# Mutating a nanobody against a Corynebacterium pyocin knob domain

The surface covered by the nanobody was a tyrosine-rich strand and loop, with adjoining loops and a short stretch of helix, on a pyocin knob domain-containing protein from Corynebacterium. All structures and outcomes described here were computed, and none was measured in a laboratory.

Target sequence: MALRKIGGPVTELGSEDLNTITRTGVYVQPRNRDAKNAANYPISRAGLLEVHTLGVFTFQRYTAYESNGIFTRSYYNYRDVWEPWTRILTE

Starting nanobody: QVQLVETGGGLVQTGGSLRLSCKASGRVDDTWHMGWFRQAPGKERDFVAKISGPEGYITYADSVKGRFTISRDNASNMVYLLMNNLKPEDTAVYYCAAADPYTPYTSRVEAYQYWGQGTQVTVSS

Backbone model:
């Protein structure tokens, strides 16, 4: 069996509320306008969303374009609430 | 399989109290989400209260907070809703519901896959 290097698909976001993005994967928001207008973004900037769902936890990390911040939050099924976005300090 | 049976509904005067009970059977245990919902005539089924997971995290709808108390007895697989200071607007069919541990957003009707038959609560003026 030959091993192949496979690039995984990146799902493009539009106007979706980030609270609804709970499937493990990588997502791109290509437009500042959509990041501004859609619900529950940490910043009104285009960026990359990484989502990891682990049993009763969902984790999100949003990396804004042009070094405009890296943000994280989590959701715990039993508390049924998203923690606020927290900005990661890099310097 | 999962079965839920509600009891305890009835007619009560404004200001009165009722306690609803839900007997859960099958594979339900304390890792599950257990909720109460209600449906008034002509309205959608609305969230009332839930108790979730082994630590017993509780959430109430704003309209019942301070008046209703949800509780659970894990030994008997019972969930209760104590309803105090009842008002005519609390008149509805009350449903017990269950969702497995990995279901998110369990204050929403759509999260629940298992439902009881409902018990009528009528609050007279």

Numbering runs sequentially along each chain rather than following an antibody scheme. Every mutation was made in the binder, on the current lead, which was initially the starting nanobody.

## Round 1

The mutations p.Pro54Gln + p.Tyr57Ala + p.Thr103Arg replaced a CDR2 proline against target Tyr78, a CDR2 tyrosine spanning target Tyr76, Tyr78 and Arg79, and a CDR3 threonine grazing target Asn77. They produced a large loss in predicted binding. No reliable complex emerged, possibly because alanine could not cover the same surface.

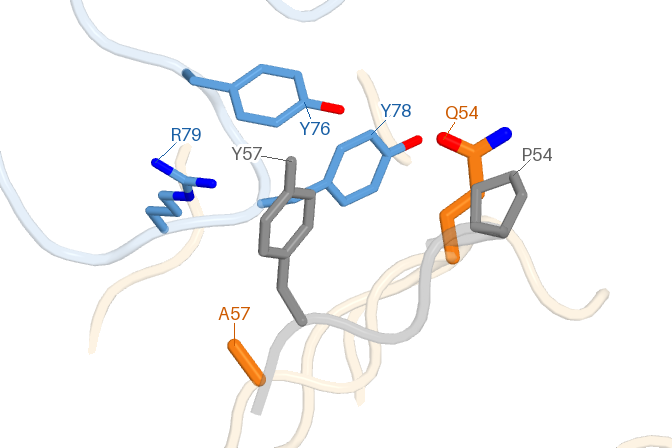
Mutations p.Tyr57Ala + p.Pro54Gln near target Tyr76, Tyr78 and Arg79, with old side chains gray, new ones orange and target residues blue. Throughout, dashed lines are the polar contacts of just the one model drawn; a bond that most other predictions lack is treated as absent in the text.

## Round 2

In p.Lys50Arg + p.Gly53Pro + p.Tyr105Asn, the original lysine formed a salt bridge with target Asp80, and the glycine brushed target Tyr78. The CDR3 tyrosine lay against target Thr22 and Tyr75 and hydrogen-bonded to target Trp82 and the Asn19 and Tyr75 backbones. The modelled complex was looser than the current lead's. Although binder Pro53 and Arg50 engaged target Tyr78, the salt bridge disappeared and the asparagine kept only the Tyr75 backbone bond, both plausible costs.

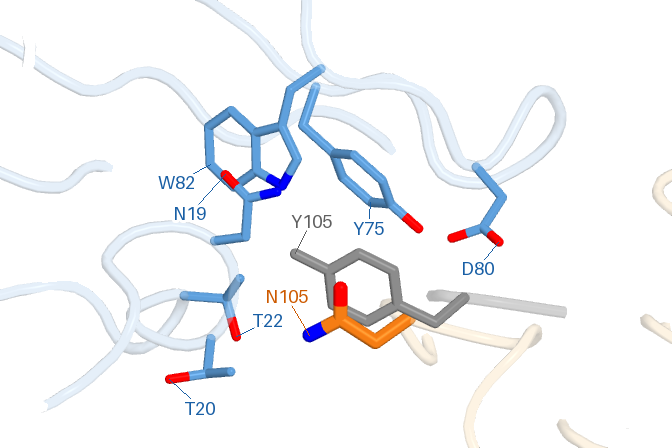
Mutation p.Tyr105Asn near target Asn19, Thr22, Tyr75 and Trp82.

## Round 3

The set p.Gly53Asp + p.Tyr57Pro + p.Thr103Glu altered the binder's light contacts with target Tyr78 and Asn77 and its tyrosine across target Tyr76, Tyr78 and Arg79. With these present, the predicted hold loosened sharply. Placement became uncertain; proline may have distorted CDR2 besides removing an aromatic ring.

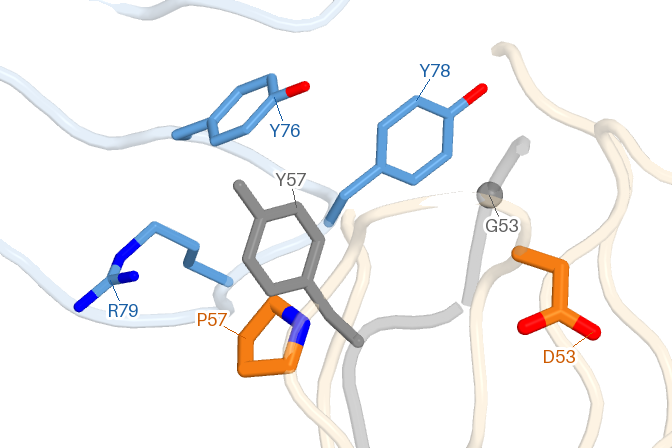
Mutations p.Tyr57Pro + p.Gly53Asp, overlaid on the earlier pose, near target Tyr76, Tyr78 and Arg79.

## Round 4

The pair p.Thr31Ile + p.Tyr105Trp changed a CDR1 residue whose backbone bonded to target Tyr78 and the tyrosine reaching target Asn19 and Trp82. The computed consequence for complex formation was a large loss. No dependable arrangement was found, perhaps because tryptophan is bulkier and lacks the hydroxyl.

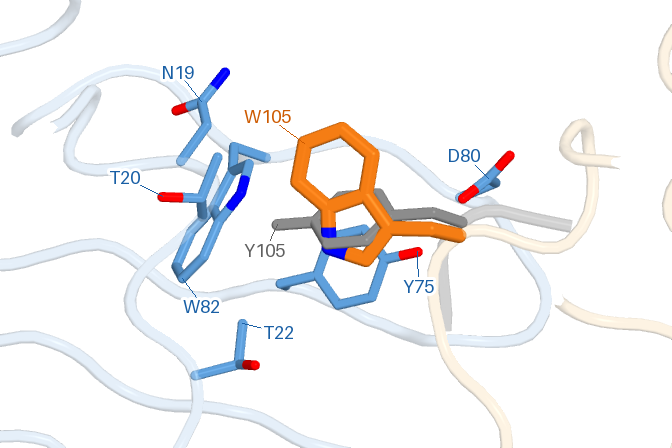
Mutation p.Tyr105Trp near target Asn19, Thr22, Tyr75 and Trp82.

## Round 5

Mutations p.Thr31Leu + p.Pro101Val + p.Tyr105Phe replaced residues with backbone bonds to target Tyr78, Asn77 and Tyr75, respectively. They left the nanobody a weaker predicted binder. Phenylalanine preserved the ring contacts but lost the bonds to target Asn19 and Trp82, suggesting a role for the hydroxyl. However, the valine also lost its Asn77 bond, and the salt bridge to target Asp80 disappeared.

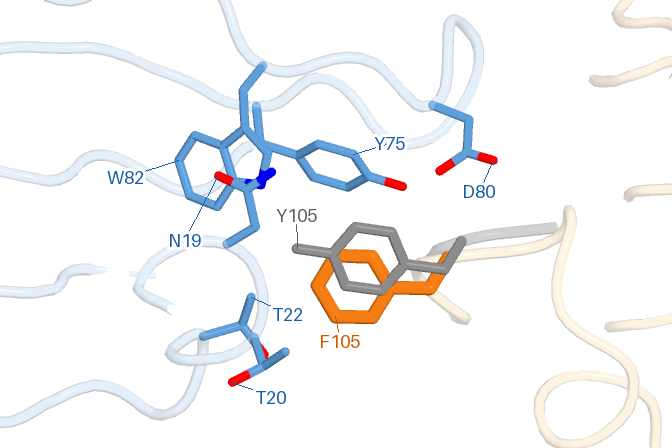
Mutation p.Tyr105Phe near target Asn19, Thr22, Tyr75 and Trp82.

## Round 6

The pair p.Pro54Asn + p.Pro104Asp replaced prolines resting on target Tyr78 and Tyr75. It produced a loss in predicted binding. The new residues hydrogen-bonded to target Tyr78 and Asn77, and binder Glu55 to target Tyr76. These additions apparently did not offset binder Tyr57 leaving target Tyr76 and binder Tyr102 losing its backbone bond to target Asn77.

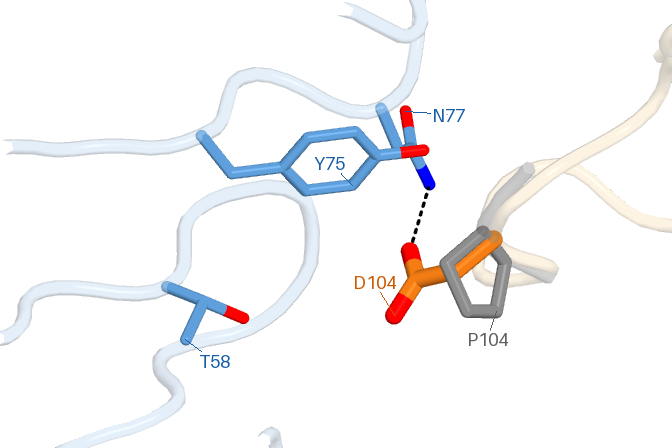
Mutation p.Pro104Asp near target Thr58, Tyr75 and Asn77.

## Round 7

Both residues changed by p.Thr31Ser + p.Ser52Asn met target Tyr78, the threonine through its backbone and the CDR2 serine by close contact. The complex was predicted to be tighter, and this variant became the current lead. Binder Ser31 kept its bond, while Asn52 added one to the target Tyr78 backbone, plausibly through the longer reach of its amide. Binder Thr106 gained a backbone bond to target Asp80 as Ser107 lost a bond there.

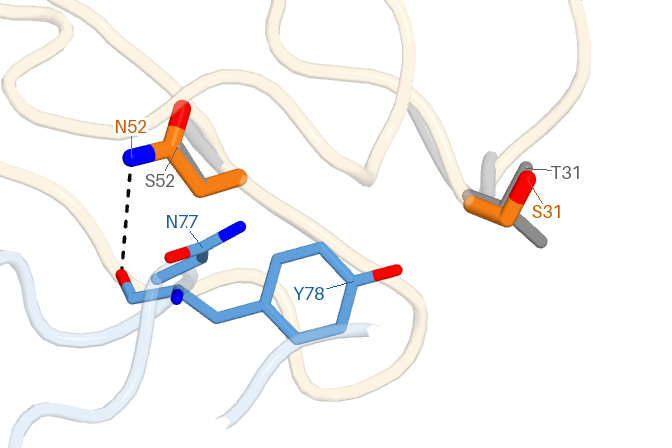
Mutations p.Ser52Asn + p.Thr31Ser near target Asn77 and Tyr78.

## Round 8

The set p.His33Thr + p.Lys50Arg + p.Tyr57Asp replaced a CDR1 histidine against target Asn77 and Tyr78, the lysine paired with target Asp80, and the tyrosine across target Tyr76, Tyr78 and Arg79. The modelled hold loosened greatly. The binder could not be placed reliably, perhaps because two rings left the target's aromatic patch at once.

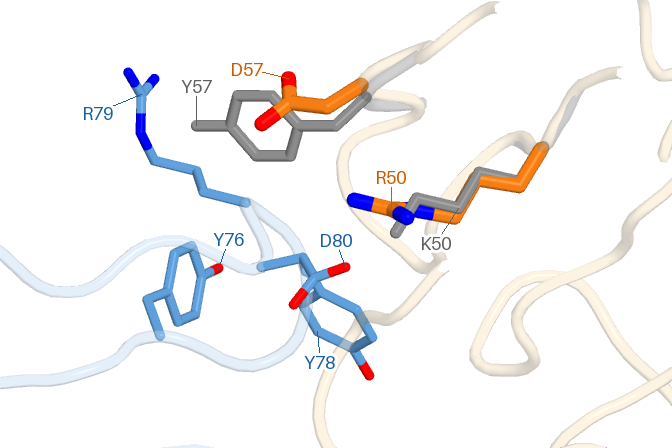
Mutations p.Tyr57Asp + p.Lys50Arg, overlaid on the earlier pose, near target Tyr76, Tyr78, Arg79 and Asp80.

## Round 9

In p.Asn52Ser + p.Ala111Gly + p.Tyr112Met, the asparagine bonded to target Tyr78 reverted, and two CDR3 residues without steady contacts changed. The predicted consequence was a loss of binding. Serine gave up the bond, and binder Ser107 replaced Thr106 at target Asp80. This supported a contribution from binder Asn52, although the other mutations could have affected loop shape.

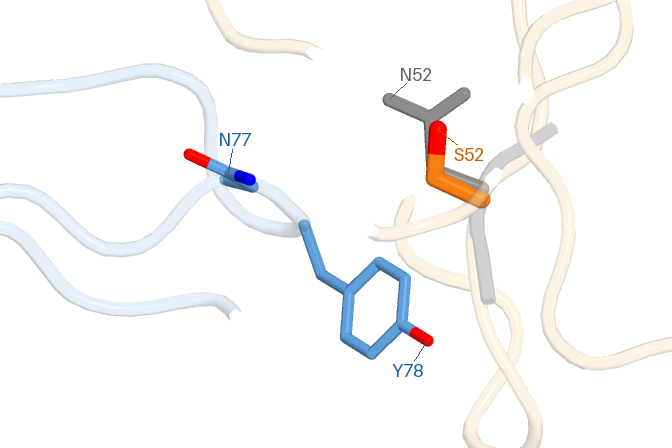
Mutation p.Asn52Ser near target Asn77 and Tyr78.

## Round 10

Mutations p.Tyr57Thr + p.Pro101Ile + p.Tyr102Ala replaced two binder residues against target Tyr78 and a tyrosine against target Gly55 and Val56; both CDR3 residues also made backbone bonds to target Asn77. The result was a much weaker predicted binder. No trustworthy complex formed, consistent with lost coverage at binder position 57, though CDR3 changed too.

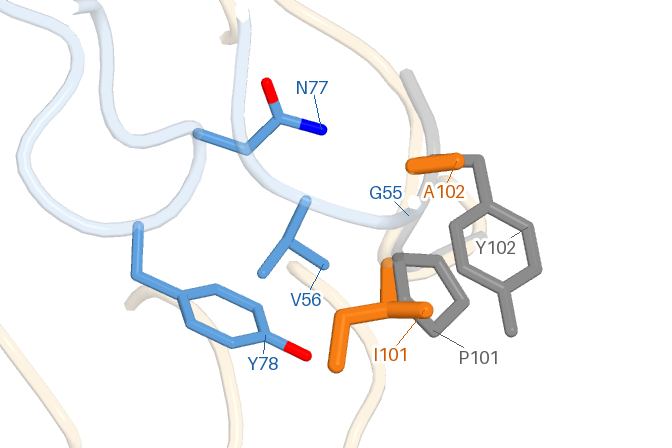
Mutations p.Pro101Ile + p.Tyr102Ala, overlaid on the earlier pose, near target Gly55, Val56, Asn77 and Tyr78.

## Round 11

The set p.Asp30Ser + p.Met34Leu + p.Pro104Lys changed two CDR1 residues without steady contacts and the proline on target Tyr75. It produced a gain in predicted binding, and all three mutations entered the current lead. Only the lysine touched the target, reaching Thr22 as well as Tyr75. Its long aliphatic stem may suit this surface, but indirect CDR1 effects could not be excluded.

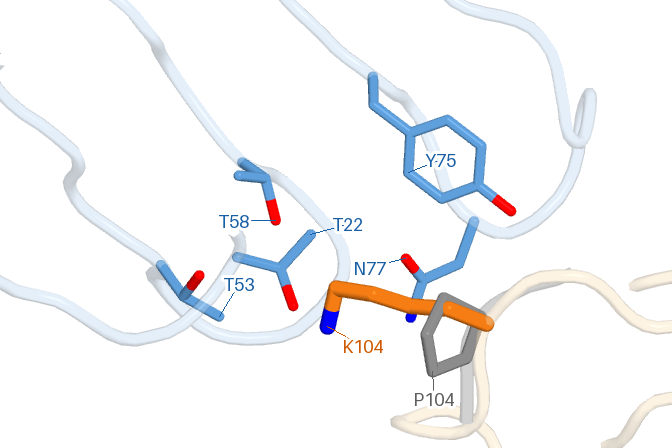
Mutation p.Pro104Lys near target Thr22, Thr58, Tyr75 and Asn77.

## Round 12

The pair p.Glu55Ile + p.Ser107Ala removed a glutamate then hydrogen-bonded to target Tyr76 and a serine grazing target Asp80. The modelled complex was far looser than the current lead's. It had no well-defined geometry, and these modest contacts did not explain so large a loss.

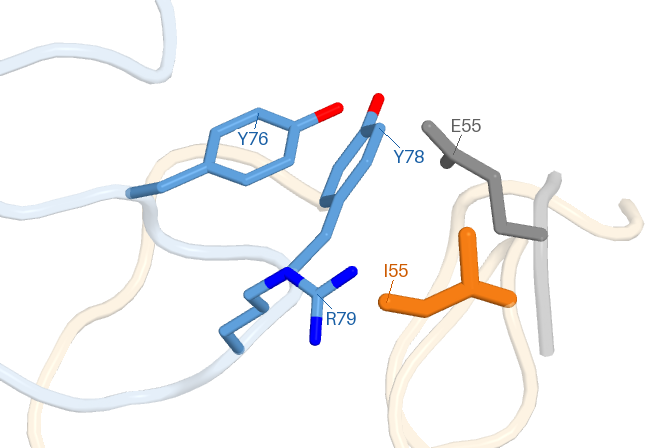
Mutation p.Glu55Ile near target Tyr76, Tyr78 and Arg79.

## Round 13

Mutations p.Asn52Leu + p.Tyr102Arg + p.Tyr105Gly replaced the amide bonded to target Tyr78, the ring against target Gly55 and Val56, and the tyrosine bridging target Asn19, Tyr75 and Trp82. The predicted hold loosened markedly. Leucine touched target Tyr78 and Arg79 without hydrogen bonding, and both CDR3 replacements made only backbone bonds. Binder His33 and Tyr57 also lost contacts, suggesting that the disturbance spread.

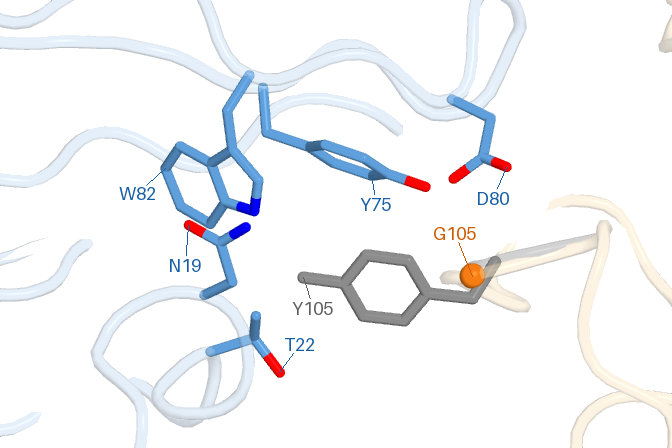
Mutation p.Tyr105Gly near target Asn19, Tyr75, Asp80 and Trp82.

## Round 14

The pair p.Lys50Asp + p.Tyr102Arg altered the salt bridge to target Asp80 and the ring against target Gly55 and Val56. The computed consequence was a large loss of binding. No reliable placement remained; an aspartate facing target Asp80 would be expected to repel it.

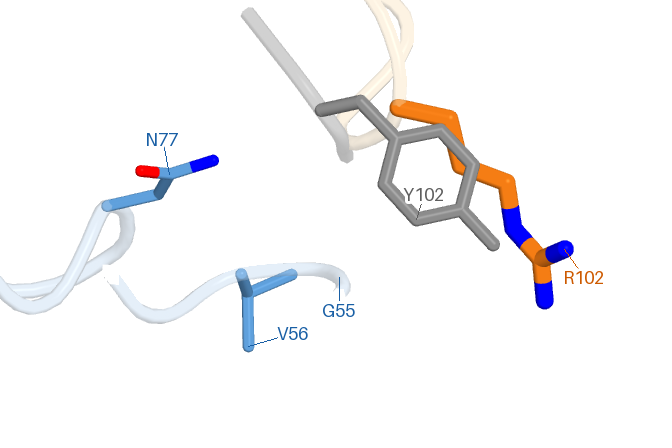
Mutation p.Tyr102Arg, overlaid on the earlier pose, near target Gly55, Val56 and Asn77.

## Round 15

The pair p.Tyr102Arg + p.Tyr105Gly removed the tyrosines at target Gly55 and Val56 and at target Asn19, Tyr75 and Trp82, this time retaining binder Asn52. It left a weaker predicted binder. Only backbone bonds to target Tyr75, Asn77 and Asp80 remained at these positions, evidently a poor substitute. The loss was smaller than in round 13, isolating p.Asn52Leu as an added cost in that background.

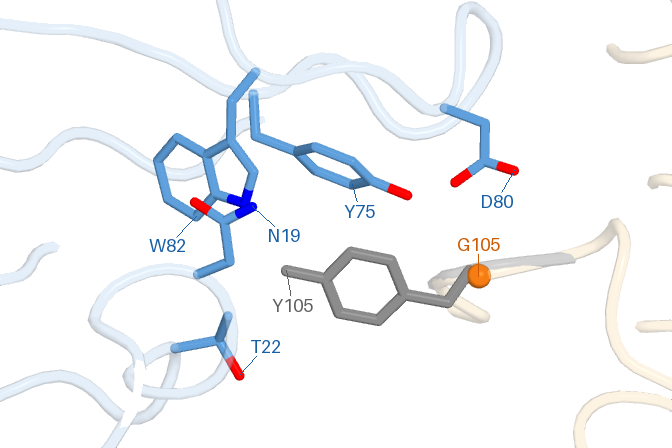
Mutation p.Tyr105Gly near target Asn19, Thr22, Tyr75 and Asp80.

## Round 16

The set p.Pro54Asn + p.Tyr57Phe + p.Lys104Tyr changed the proline on target Tyr78, a tyrosine by then also hydrogen-bonded to target Arg79, and the lysine on target Thr22 and Tyr75. It produced a large loss in predicted binding. With no dependable complex, the missing hydroxyl, a more flexible CDR2 and added CDR3 bulk all remained possible causes.

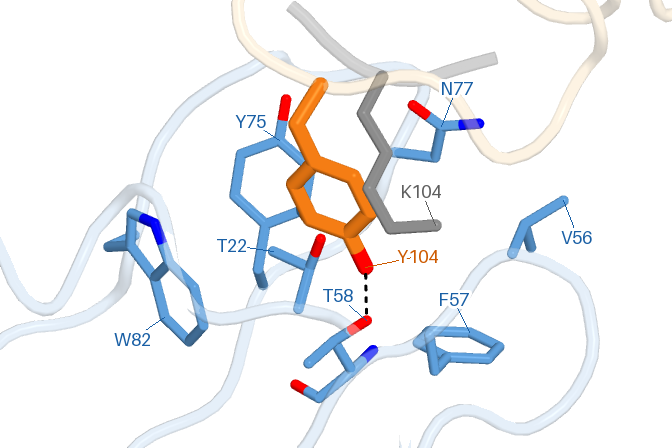
Mutation p.Lys104Tyr near target Thr22, Val56, Tyr75 and Asn77.

## Round 17

In p.Pro101Leu + p.Tyr102Asn, the proline had touched target Tyr78, the tyrosine target Gly55 and Val56, and both had bonded to target Asn77. The modelled complex was about as tight as the current lead's, and the lead was retained. Both backbone bonds survived, and leucine reached target Val56, perhaps compensating for the ring. Binder Glu55 lost its bond to target Tyr76 without evident net cost.

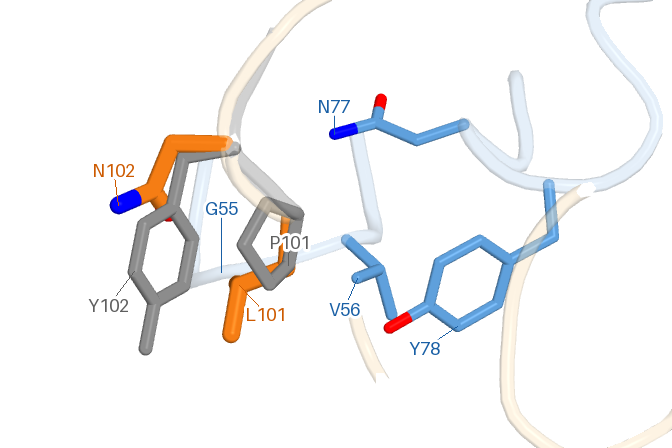
Mutations p.Pro101Leu + p.Tyr102Asn near target Gly55, Val56, Asn77 and Tyr78.

## Round 18

The pair p.Gly53Leu + p.Tyr57Arg replaced the glycine brushing target Tyr78 and the tyrosine spanning target Tyr76, Tyr78 and Arg79. The predicted hold loosened greatly. Leucine made no steady contact, and arginine engaged only target Arg79. Binder Glu55 settled against both target tyrosines but apparently could not replace an aromatic ring.

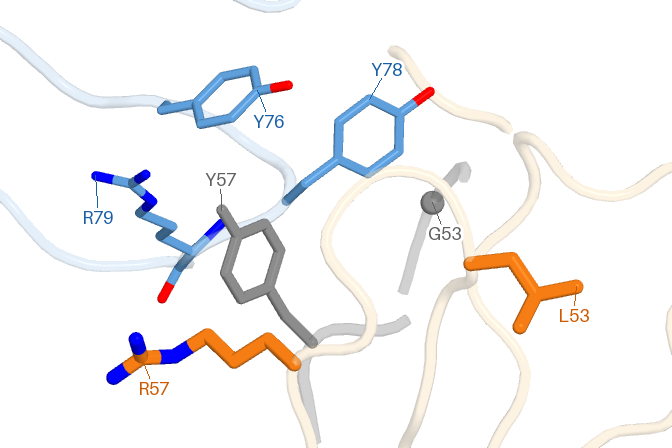
Mutations p.Tyr57Arg + p.Gly53Leu near target Tyr76, Tyr78 and Arg79.

## Round 19

Mutations p.Tyr57Arg + p.Tyr102Leu + p.Tyr105Asn removed the binder tyrosines centred on target Tyr78, Val56 and Tyr75, respectively. The predicted consequence was a large loss of binding. No convincing complex remained, probably because ring contacts were removed across the whole interface.

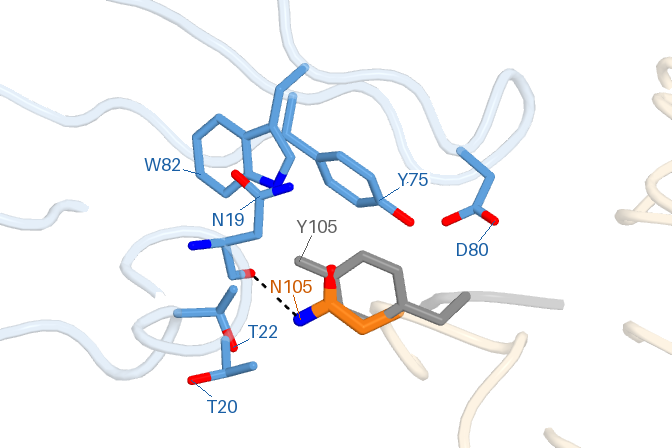
Mutation p.Tyr105Asn near target Asn19, Thr22, Tyr75 and Trp82.

## What the predictions favor

The best design came from round 11 and carried p.Asp30Ser + p.Thr31Ser + p.Met34Leu + p.Ser52Asn + p.Pro104Lys. Its interface was confidently modelled, and its predicted binding far exceeded that of the starting nanobody.

Final nanobody: QVQLVETGGGLVQTGGSLRLSCKASGRVDSSWHLGWFRQAPGKERDFVAKINGPEGYITYADSVKGRFTISRDNASNMVYLLMNNLKPEDTAVYYCAAADPYTKYTSRVEAYQYWGQGTQVTVSS

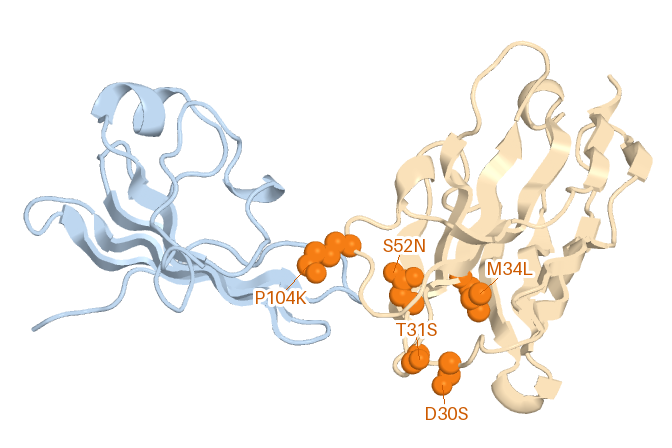
The final complex, with the target pale blue, the binder pale orange and side chains differing from the start as orange spheres.

The predictions favored a binder that surrounded the target's Tyr75 to Asp80 segment. Tyrosine was preferred at binder position 57, across target Tyr76, Tyr78 and Arg79, and at 105, resting on target Tyr75 and bonding to Asn19 and Trp82. Every variant replacing either fared worse, although each carried other mutations.

Around target Tyr78, the favored binder residues were a hydrogen-bonding asparagine at 52, with His33 and Pro54 alongside. Binder Lys50 supplied a positive charge opposite target Asp80, and Lys104 a long side chain over target Thr22 and Tyr75. Binder positions 101 and 102 tolerated one paired change that preserved their backbone bonds to target Asn77 and covered Val56.

The predictions argued against removing binder Tyr57 or Tyr105 or placing leucine at 52. More tentatively, they disfavored an acid at binder position 50, larger residues at 53 and the paired loss of Glu55 and Ser107.